Varying a nanobody against a Halomonas regulator protein

The starting design is a 117-residue nanobody modelled against the HTH-type transcriptional regulator MT1864/Rv1816-like C-terminal domain-containing protein of Halomonas anticariensis.

Target sequence: MTSRQHAERGDPRQDLVAAGVGYVAFARDNPMLFKLMFGSERPSSDDSDLVQHASGAFATLVNGVRDIRGGDPMADADGLKDIAAAWSIVHGIANLLIAGRMGFLQPLLEHDPETVLADIIVRSLPQQ

Starting nanobody: EVQLVESGGGLVQPGGSLRLSCAASGGISSNYISGWFRQAPGKEREFVAAIKWSNGETAYADSVKGRFTISADNSKNTAYLQMNSLKPEDTAVYYCAKVYRDGSIDWGQGTLVTVSS

Numbering runs sequentially along each chain, without an antibody scheme. The nanobody sits on a hydrophobic helical stretch of the target formed by Met32, Leu33, Leu36 and Met37. It covers this with Tyr32 and Ile33 from its first binding loop (CDR1), Lys52 and Glu57 from CDR2, Val99 from CDR3, and framework Phe37 and Phe47. Its Lys52 and Arg101 form salt bridges with Asp47 and Asp46, respectively, in a target loop.

All structures and binding changes here are computed predictions, not measurements. Each variant makes substitutions in the template, the best nanobody so far, and is compared with it.

Is a variant with Lys52 to Pro, Arg101 to Glu and Asp102 to Trp worse at binding than the starting template? Yes, it is predicted to be far worse, with no reliable placement on the target. Both salt-bridging side chains are gone, and Glu101 would bring negative charge toward target Asp46. Lost charge pairing is a plausible cause, though the bulky tryptophan near target Gly56 could contribute.

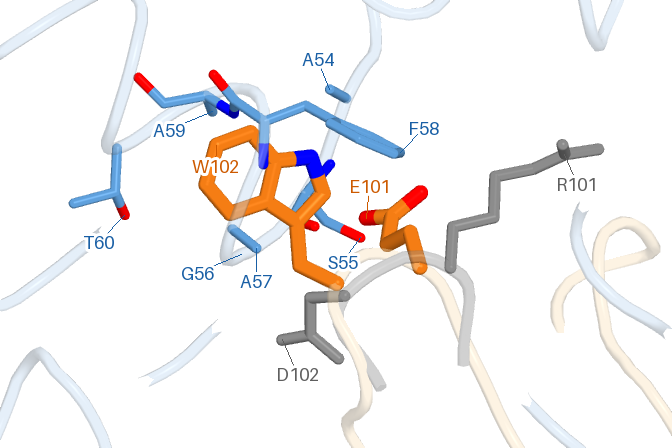
Asp102 to Trp and Arg101 to Glu are overlaid on the template's pose near target Ser55, Gly56 and Ala57, with old side chains gray, new ones orange and target residues blue. Throughout, dashed lines are the polar contacts of just the one model drawn; the discussion ignores those that don't recur across predictions.

Would Lys52 to Thr, Tyr100 to Val and Asp102 to Ser make the nanobody bind less well? Yes, far less well in the prediction, which finds no convincing pose. In the template, Lys52 rests on target Leu36, hydrogen-bonds to the Met37 backbone and pairs with Asp47. Threonine is short and uncharged, so it probably cannot do all this, although the other substitutions may share the blame.

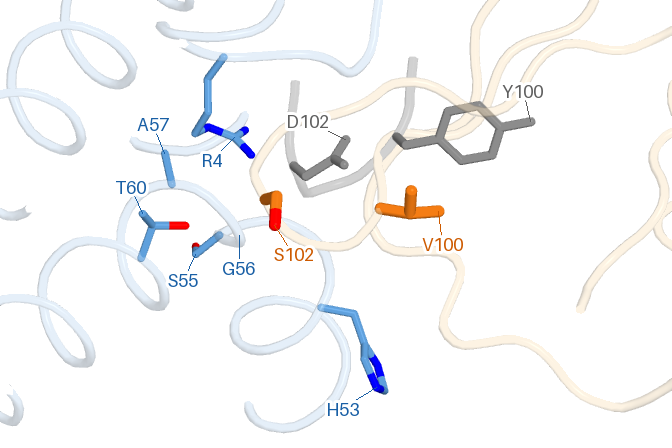
Asp102 to Ser and Tyr100 to Val are shown with target His53, Ser55, Gly56 and Ala57.

What happens to binding with Lys52 to Tyr, Arg101 to Tyr and Asp102 to Lys? It is expected to fall sharply, and the docking becomes uncertain. Tyrosines cannot replace the salt bridges to target Asp46 and Asp47, and a new lysine where the binder meets target Gly56 apparently does not compensate.

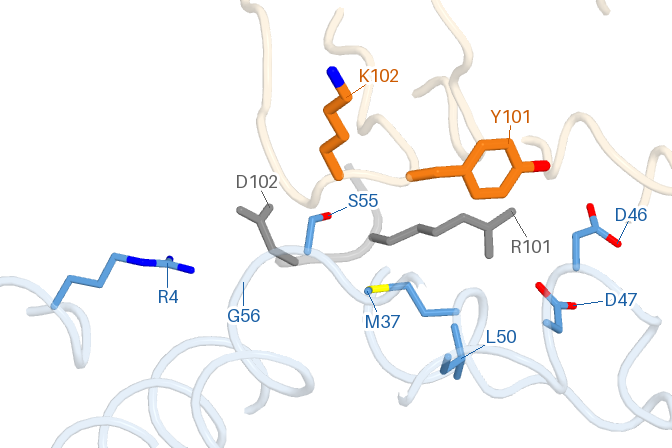
Arg101 to Tyr and Asp102 to Lys are overlaid on the template's pose near target Asp46, Asp47 and Gly56.

Do Ile33 to Pro, Tyr100 to Phe and Gly103 to Ser compromise recognition of the target? Yes, predicted recognition suffers badly, leaving no trustworthy contacts to inspect. Binder Ile33 lies against target Leu36 and Met37, while the other two positions only graze the surface. Proline may spoil that packing and distort the local backbone.

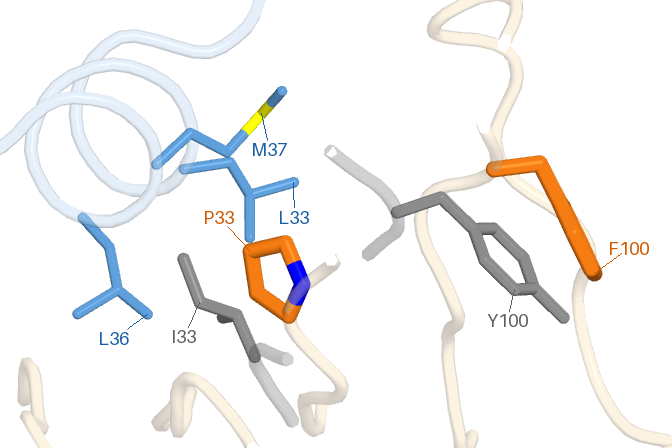
Ile33 to Pro and Tyr100 to Phe appear beside target Leu33, Leu36 and Met37.

Is a variant with Ile33 to Met, Glu57 to Trp and Ile105 to His a tighter or a looser binder? It is predicted to be much looser, without a settled pose. Binder Ile33 and Glu57 both lean on target Leu36, so reshaping them together may crowd that spot. Binder Ile105 has only a glancing contact with target Asn30 and Leu33 to lose.

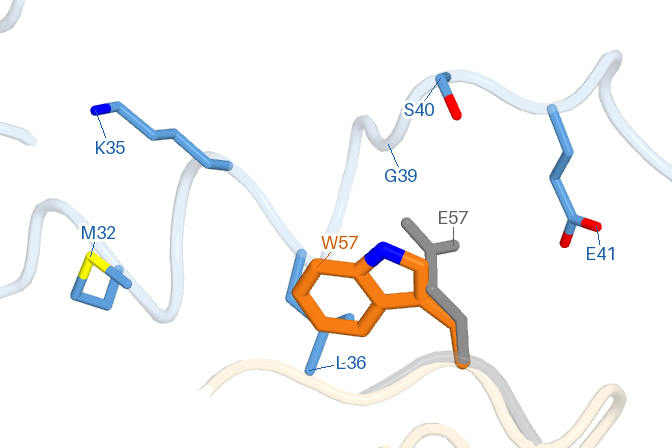
Glu57 to Trp is overlaid on the template's pose near target Lys35, Leu36, Ser40 and Glu41.

Is binding worse with Tyr32 to Val, Ile33 to Phe and Ala50 to Leu? Yes, computed binding is far worse, and no dependable complex emerges. Valine cannot supply the tyrosine's hydroxyl, the likely source of its hydrogen bond to the target Met37 backbone. The larger residues at binder positions 33 and 50 may also overfill the space against target Leu36.

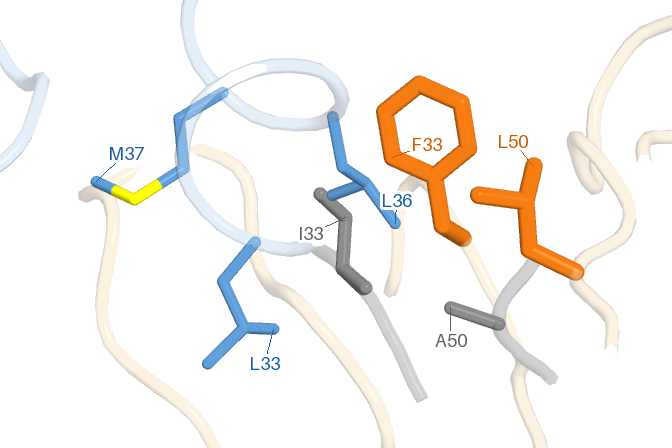
Ile33 to Phe and Ala50 to Leu are drawn with target Leu33, Leu36 and Met37.

Would a variant with Tyr100 to Gly, Asp102 to Asn and Gly103 to Ile bind less well than the template? No, it is predicted to bind better, and it becomes the template. Where binder Gly103 only skims target Phe26 and Met37, Ile103 nestles among Tyr23, Phe26, Met37 and Ala57. Binder Asn102 keeps the contact with target Gly56, and Gly100 gives up a faint touch on target Met37. Filling a hydrophobic pocket is the likeliest explanation, though the isoleucine is not tested alone.

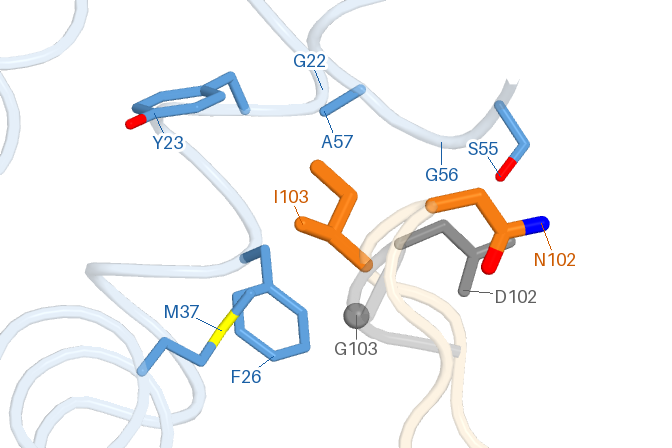
Asp102 to Asn and Gly103 to Ile are shown with target Tyr23, Phe26, Met37, Gly56 and Ala57.

What do Ile33 to Phe, Lys52 to Phe and Ser54 to Pro do to binding? Predicted binding drops steeply, and the nanobody has no clear placement. In the new template, Lys52 hydrogen-bonds to the backbone of target Leu36 and Met37, and Ser54 to target Asp47. Neither replacement side chain can make such bonds, and the two rings may crowd the target helix.

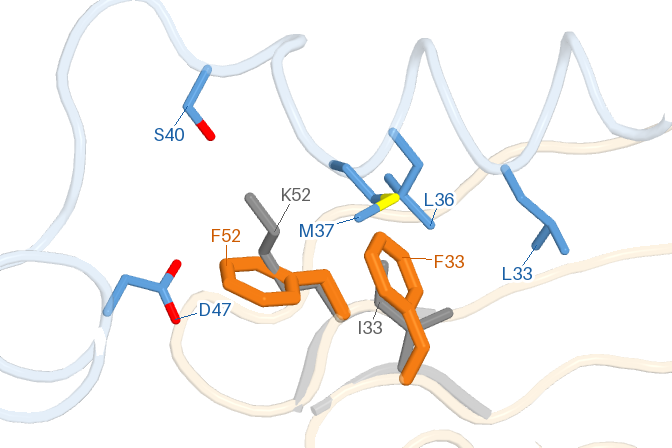
Lys52 to Phe and Ile33 to Phe are overlaid on the template's pose near target Leu36, Met37 and Asp47.

Do Ser54 to Thr, Glu57 to Met and Arg101 to Ile compromise recognition? Yes, modelled recognition weakens. Binder Ile101 keeps the backbone hydrogen bond to target Ala57, adds one to Gly56 and lies against Ser55 and Gly56. However, Thr54 loses the bond to target Asp47, and Met57 touches target Leu36, Gly39 and Ser40 without the glutamate's bond to Ser40. Binder Lys52 also loses its bond to target Leu36, and Asn102 its contact with target Gly56. These losses seem to outweigh the added packing.

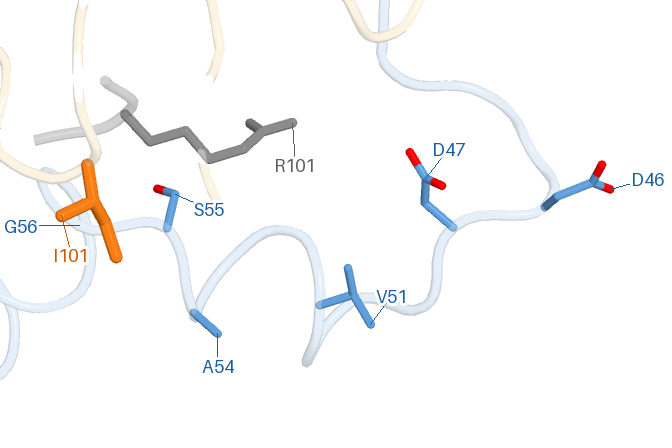
Arg101 to Ile appears with target Asp46, Asp47, Ser55 and Gly56.

Do Tyr32 to Lys, Ser54 to Tyr and Ile103 to Thr give a tighter or a looser binder? Looser, by prediction. Binder Lys32 leaves target Met37, and Lys52 loses its bond to that residue's backbone. The smaller, more polar Thr103 touches target Phe26, Met37 and Phe38 but no longer Tyr23 or Ala57. New contacts from Tyr54 to target Asp46 and Asp47, and from Val99 to target Met37, apparently fail to make up the difference.

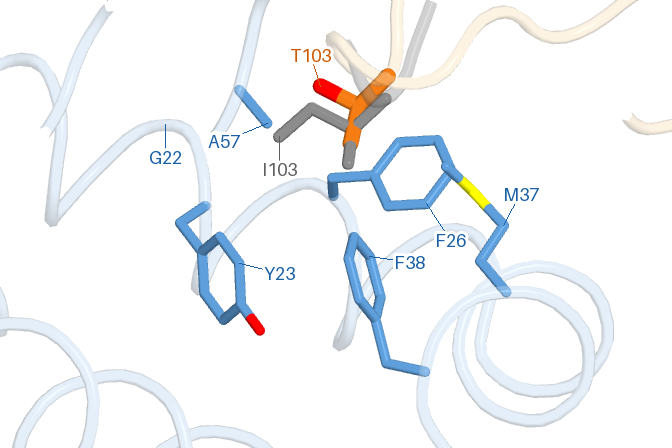
Ile103 to Thr is drawn among target Tyr23, Phe26, Met37, Phe38 and Ala57.

Is a variant with Tyr32 to Ile, Ile51 to Leu and Ile105 to Met worse at binding? Yes, it is predicted to be worse. Binder Ile32 still meets target Met37, position 51 stays marginal, and Met105 reaches target Leu33 as well as Phe26. Elsewhere, binder Val99 shifts from target Leu33 to Met37, Ile103 gains target Phe38, and Ser54 loses its bond to target Asp47. These mixed changes do not clearly explain the decline.

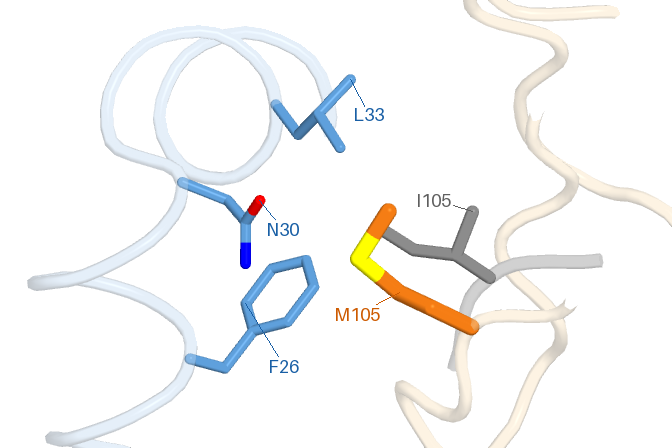
Ile105 to Met is shown beside target Phe26, Asn30 and Leu33.

Would the nanobody bind less well with Ala50 to Ile, Glu57 to Lys and Arg101 to Leu? Yes, it is expected to bind far less well, and its pose is unresolved. The charge reversal replaces a glutamate that rests on target Leu36 and bonds to Ser40, while Ile50 may be too large beside target Leu33 and Leu36. Binder Arg101 bonds to target Ala57 through its backbone, which leucine could in principle also do.

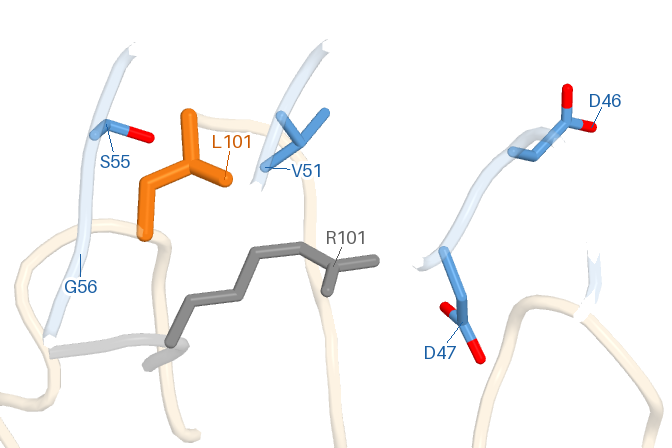
Arg101 to Leu is overlaid on the template's pose near target Asp46, Asp47, Ser55 and Gly56.

What happens to binding with Tyr32 to Phe, Asn55 to Gly and Thr58 to Ala? It is predicted to go down. Binder Phe32 keeps target Met37 and adds His53, while position 58 remains peripheral. Gly55 loses the asparagine's hydrogen bond to target Ser40, binder Lys52 loses its bond to target Met37, and framework Phe47 lifts off target Leu33. A thinner network of CDR2 hydrogen bonds may be responsible.

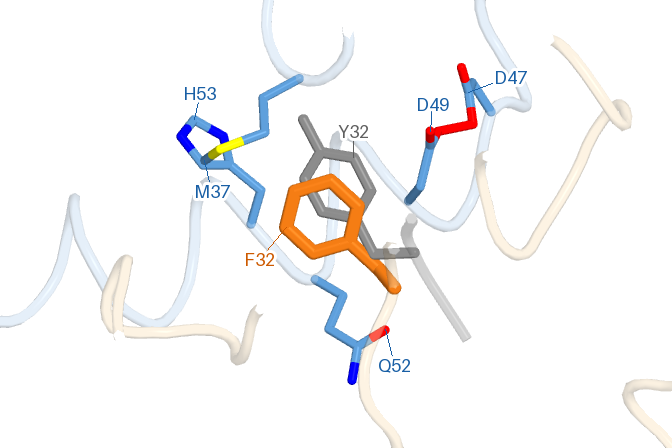
Tyr32 to Phe appears with target Met37, Asp47 and His53.

Is recognition compromised by Tyr32 to His, Ser54 to Gly and Thr58 to Ser? Yes, computed recognition is poorer. His32 no longer holds against target Met37, and Gly54 has no hydroxyl to offer target Asp47. Ser58 changes little. Those losses presumably matter more than the new contacts of binder Val99 with target Met37 and binder Ile105 with target Leu33.

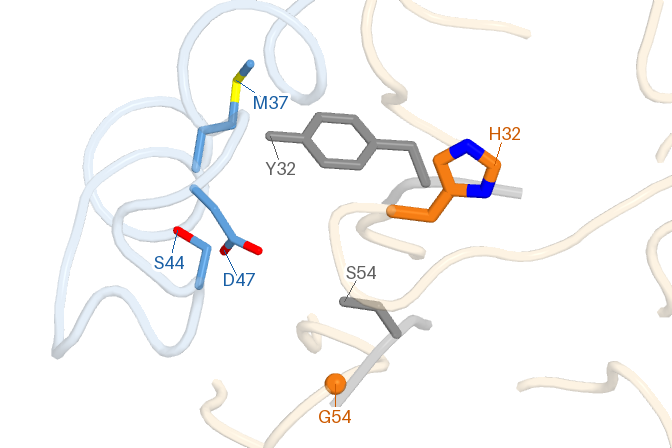
Ser54 to Gly and Tyr32 to His are drawn with target Met37, Ser44 and Asp47.

Relative to the template, is a variant with Ala59 to Pro, Gly100 to Tyr and Ile103 to Leu tighter or looser? It is predicted to be tighter, and all three substitutions are carried forward. Pro59 presses on target Leu36, which alanine hardly reaches, and Leu103 retains target Tyr23, Phe26, Met37 and Ala57. The restored Tyr100 brushes target Met37, while framework Phe47 loses target Leu33. Better coverage of the helix or a better pocket fit could explain the gain, but their effects cannot be separated.

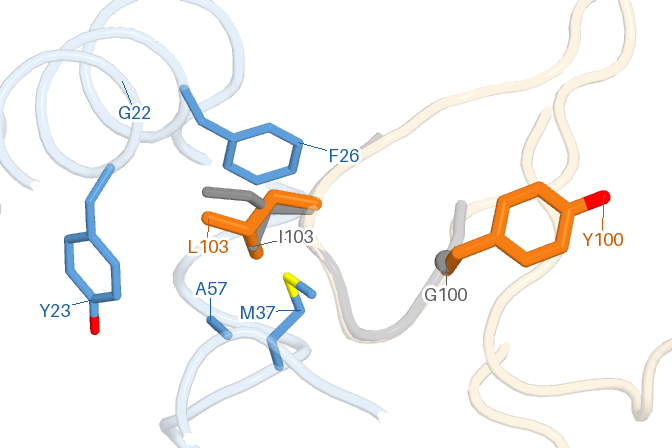
Ile103 to Leu and Gly100 to Tyr are shown with target Tyr23, Phe26, Met37 and Ala57.

Is a variant with Tyr32 to Asp, Ser54 to Gly and Leu103 to Asp worse at binding than this template? Yes, far worse in the prediction, with no credible pose. Aspartates replace the ring on target Met37 and the leucine in the hydrophobic pocket, where burying a charge is probably costly. Binder Ser54 by now only grazes target Ser44 and Asp46, so its removal may matter less.

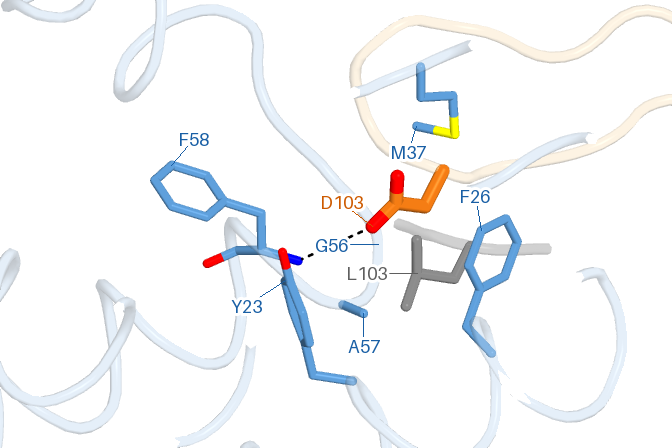
Leu103 to Asp appears among target Tyr23, Phe26, Met37 and Ala57.

The best design overall is the template produced by Ala59 to Pro, Gly100 to Tyr and Ile103 to Leu. Its net changes from the start are Ala59 to Pro, Asp102 to Asn and Gly103 to Leu. It is predicted to bind far better than the starting nanobody, with moderate confidence in the modelled interface.

Final nanobody: EVQLVESGGGLVQPGGSLRLSCAASGGISSNYISGWFRQAPGKEREFVAAIKWSNGETPYADSVKGRFTISADNSKNTAYLQMNSLKPEDTAVYYCAKVYRNLSIDWGQGTLVTVSS

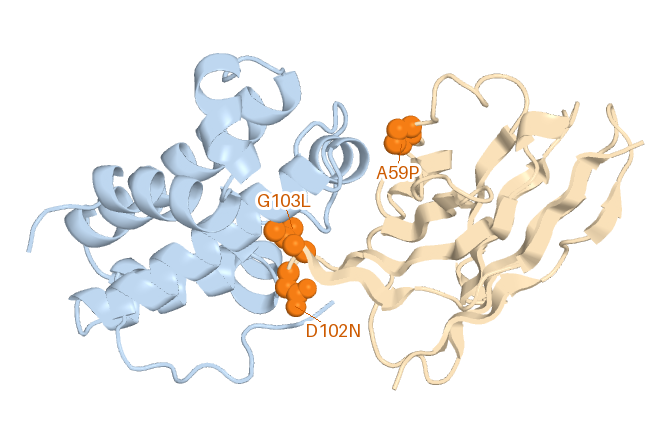
The whole final complex shows the target in pale blue and the binder in pale orange, with side chains that differ from the start as orange spheres.

The predictions favor a binder that covers the target's hydrophobic helical surface and fills the pocket lined by Tyr23, Phe26, Met37 and Ala57. Leucine or isoleucine at binder position 103 suits that pocket, with Ile105 beside it on target Phe26. Binder Tyr32, Ile33, Phe37, Phe47, Pro59 and Val99 provide aromatic and aliphatic cover for target Met32, Leu33, Leu36 and Met37.

Around this core, they favor the long, positive Lys52, which reaches the target backbone and Asp47, and a hydrogen-bonding Glu57 facing target Ser40. Binder Arg101 holds target Ala57 through its backbone, with Asn102 against target Gly56. They disfavor polar or charged residues in the pocket, bulk at binder position 50, and replacing Tyr32, Ile33 or Lys52, although each of these lessons is inferred from substitutions made in groups. Extra packing is not favored when it costs the CDR2 loop its hydrogen bonds to the target backbone or Ser40.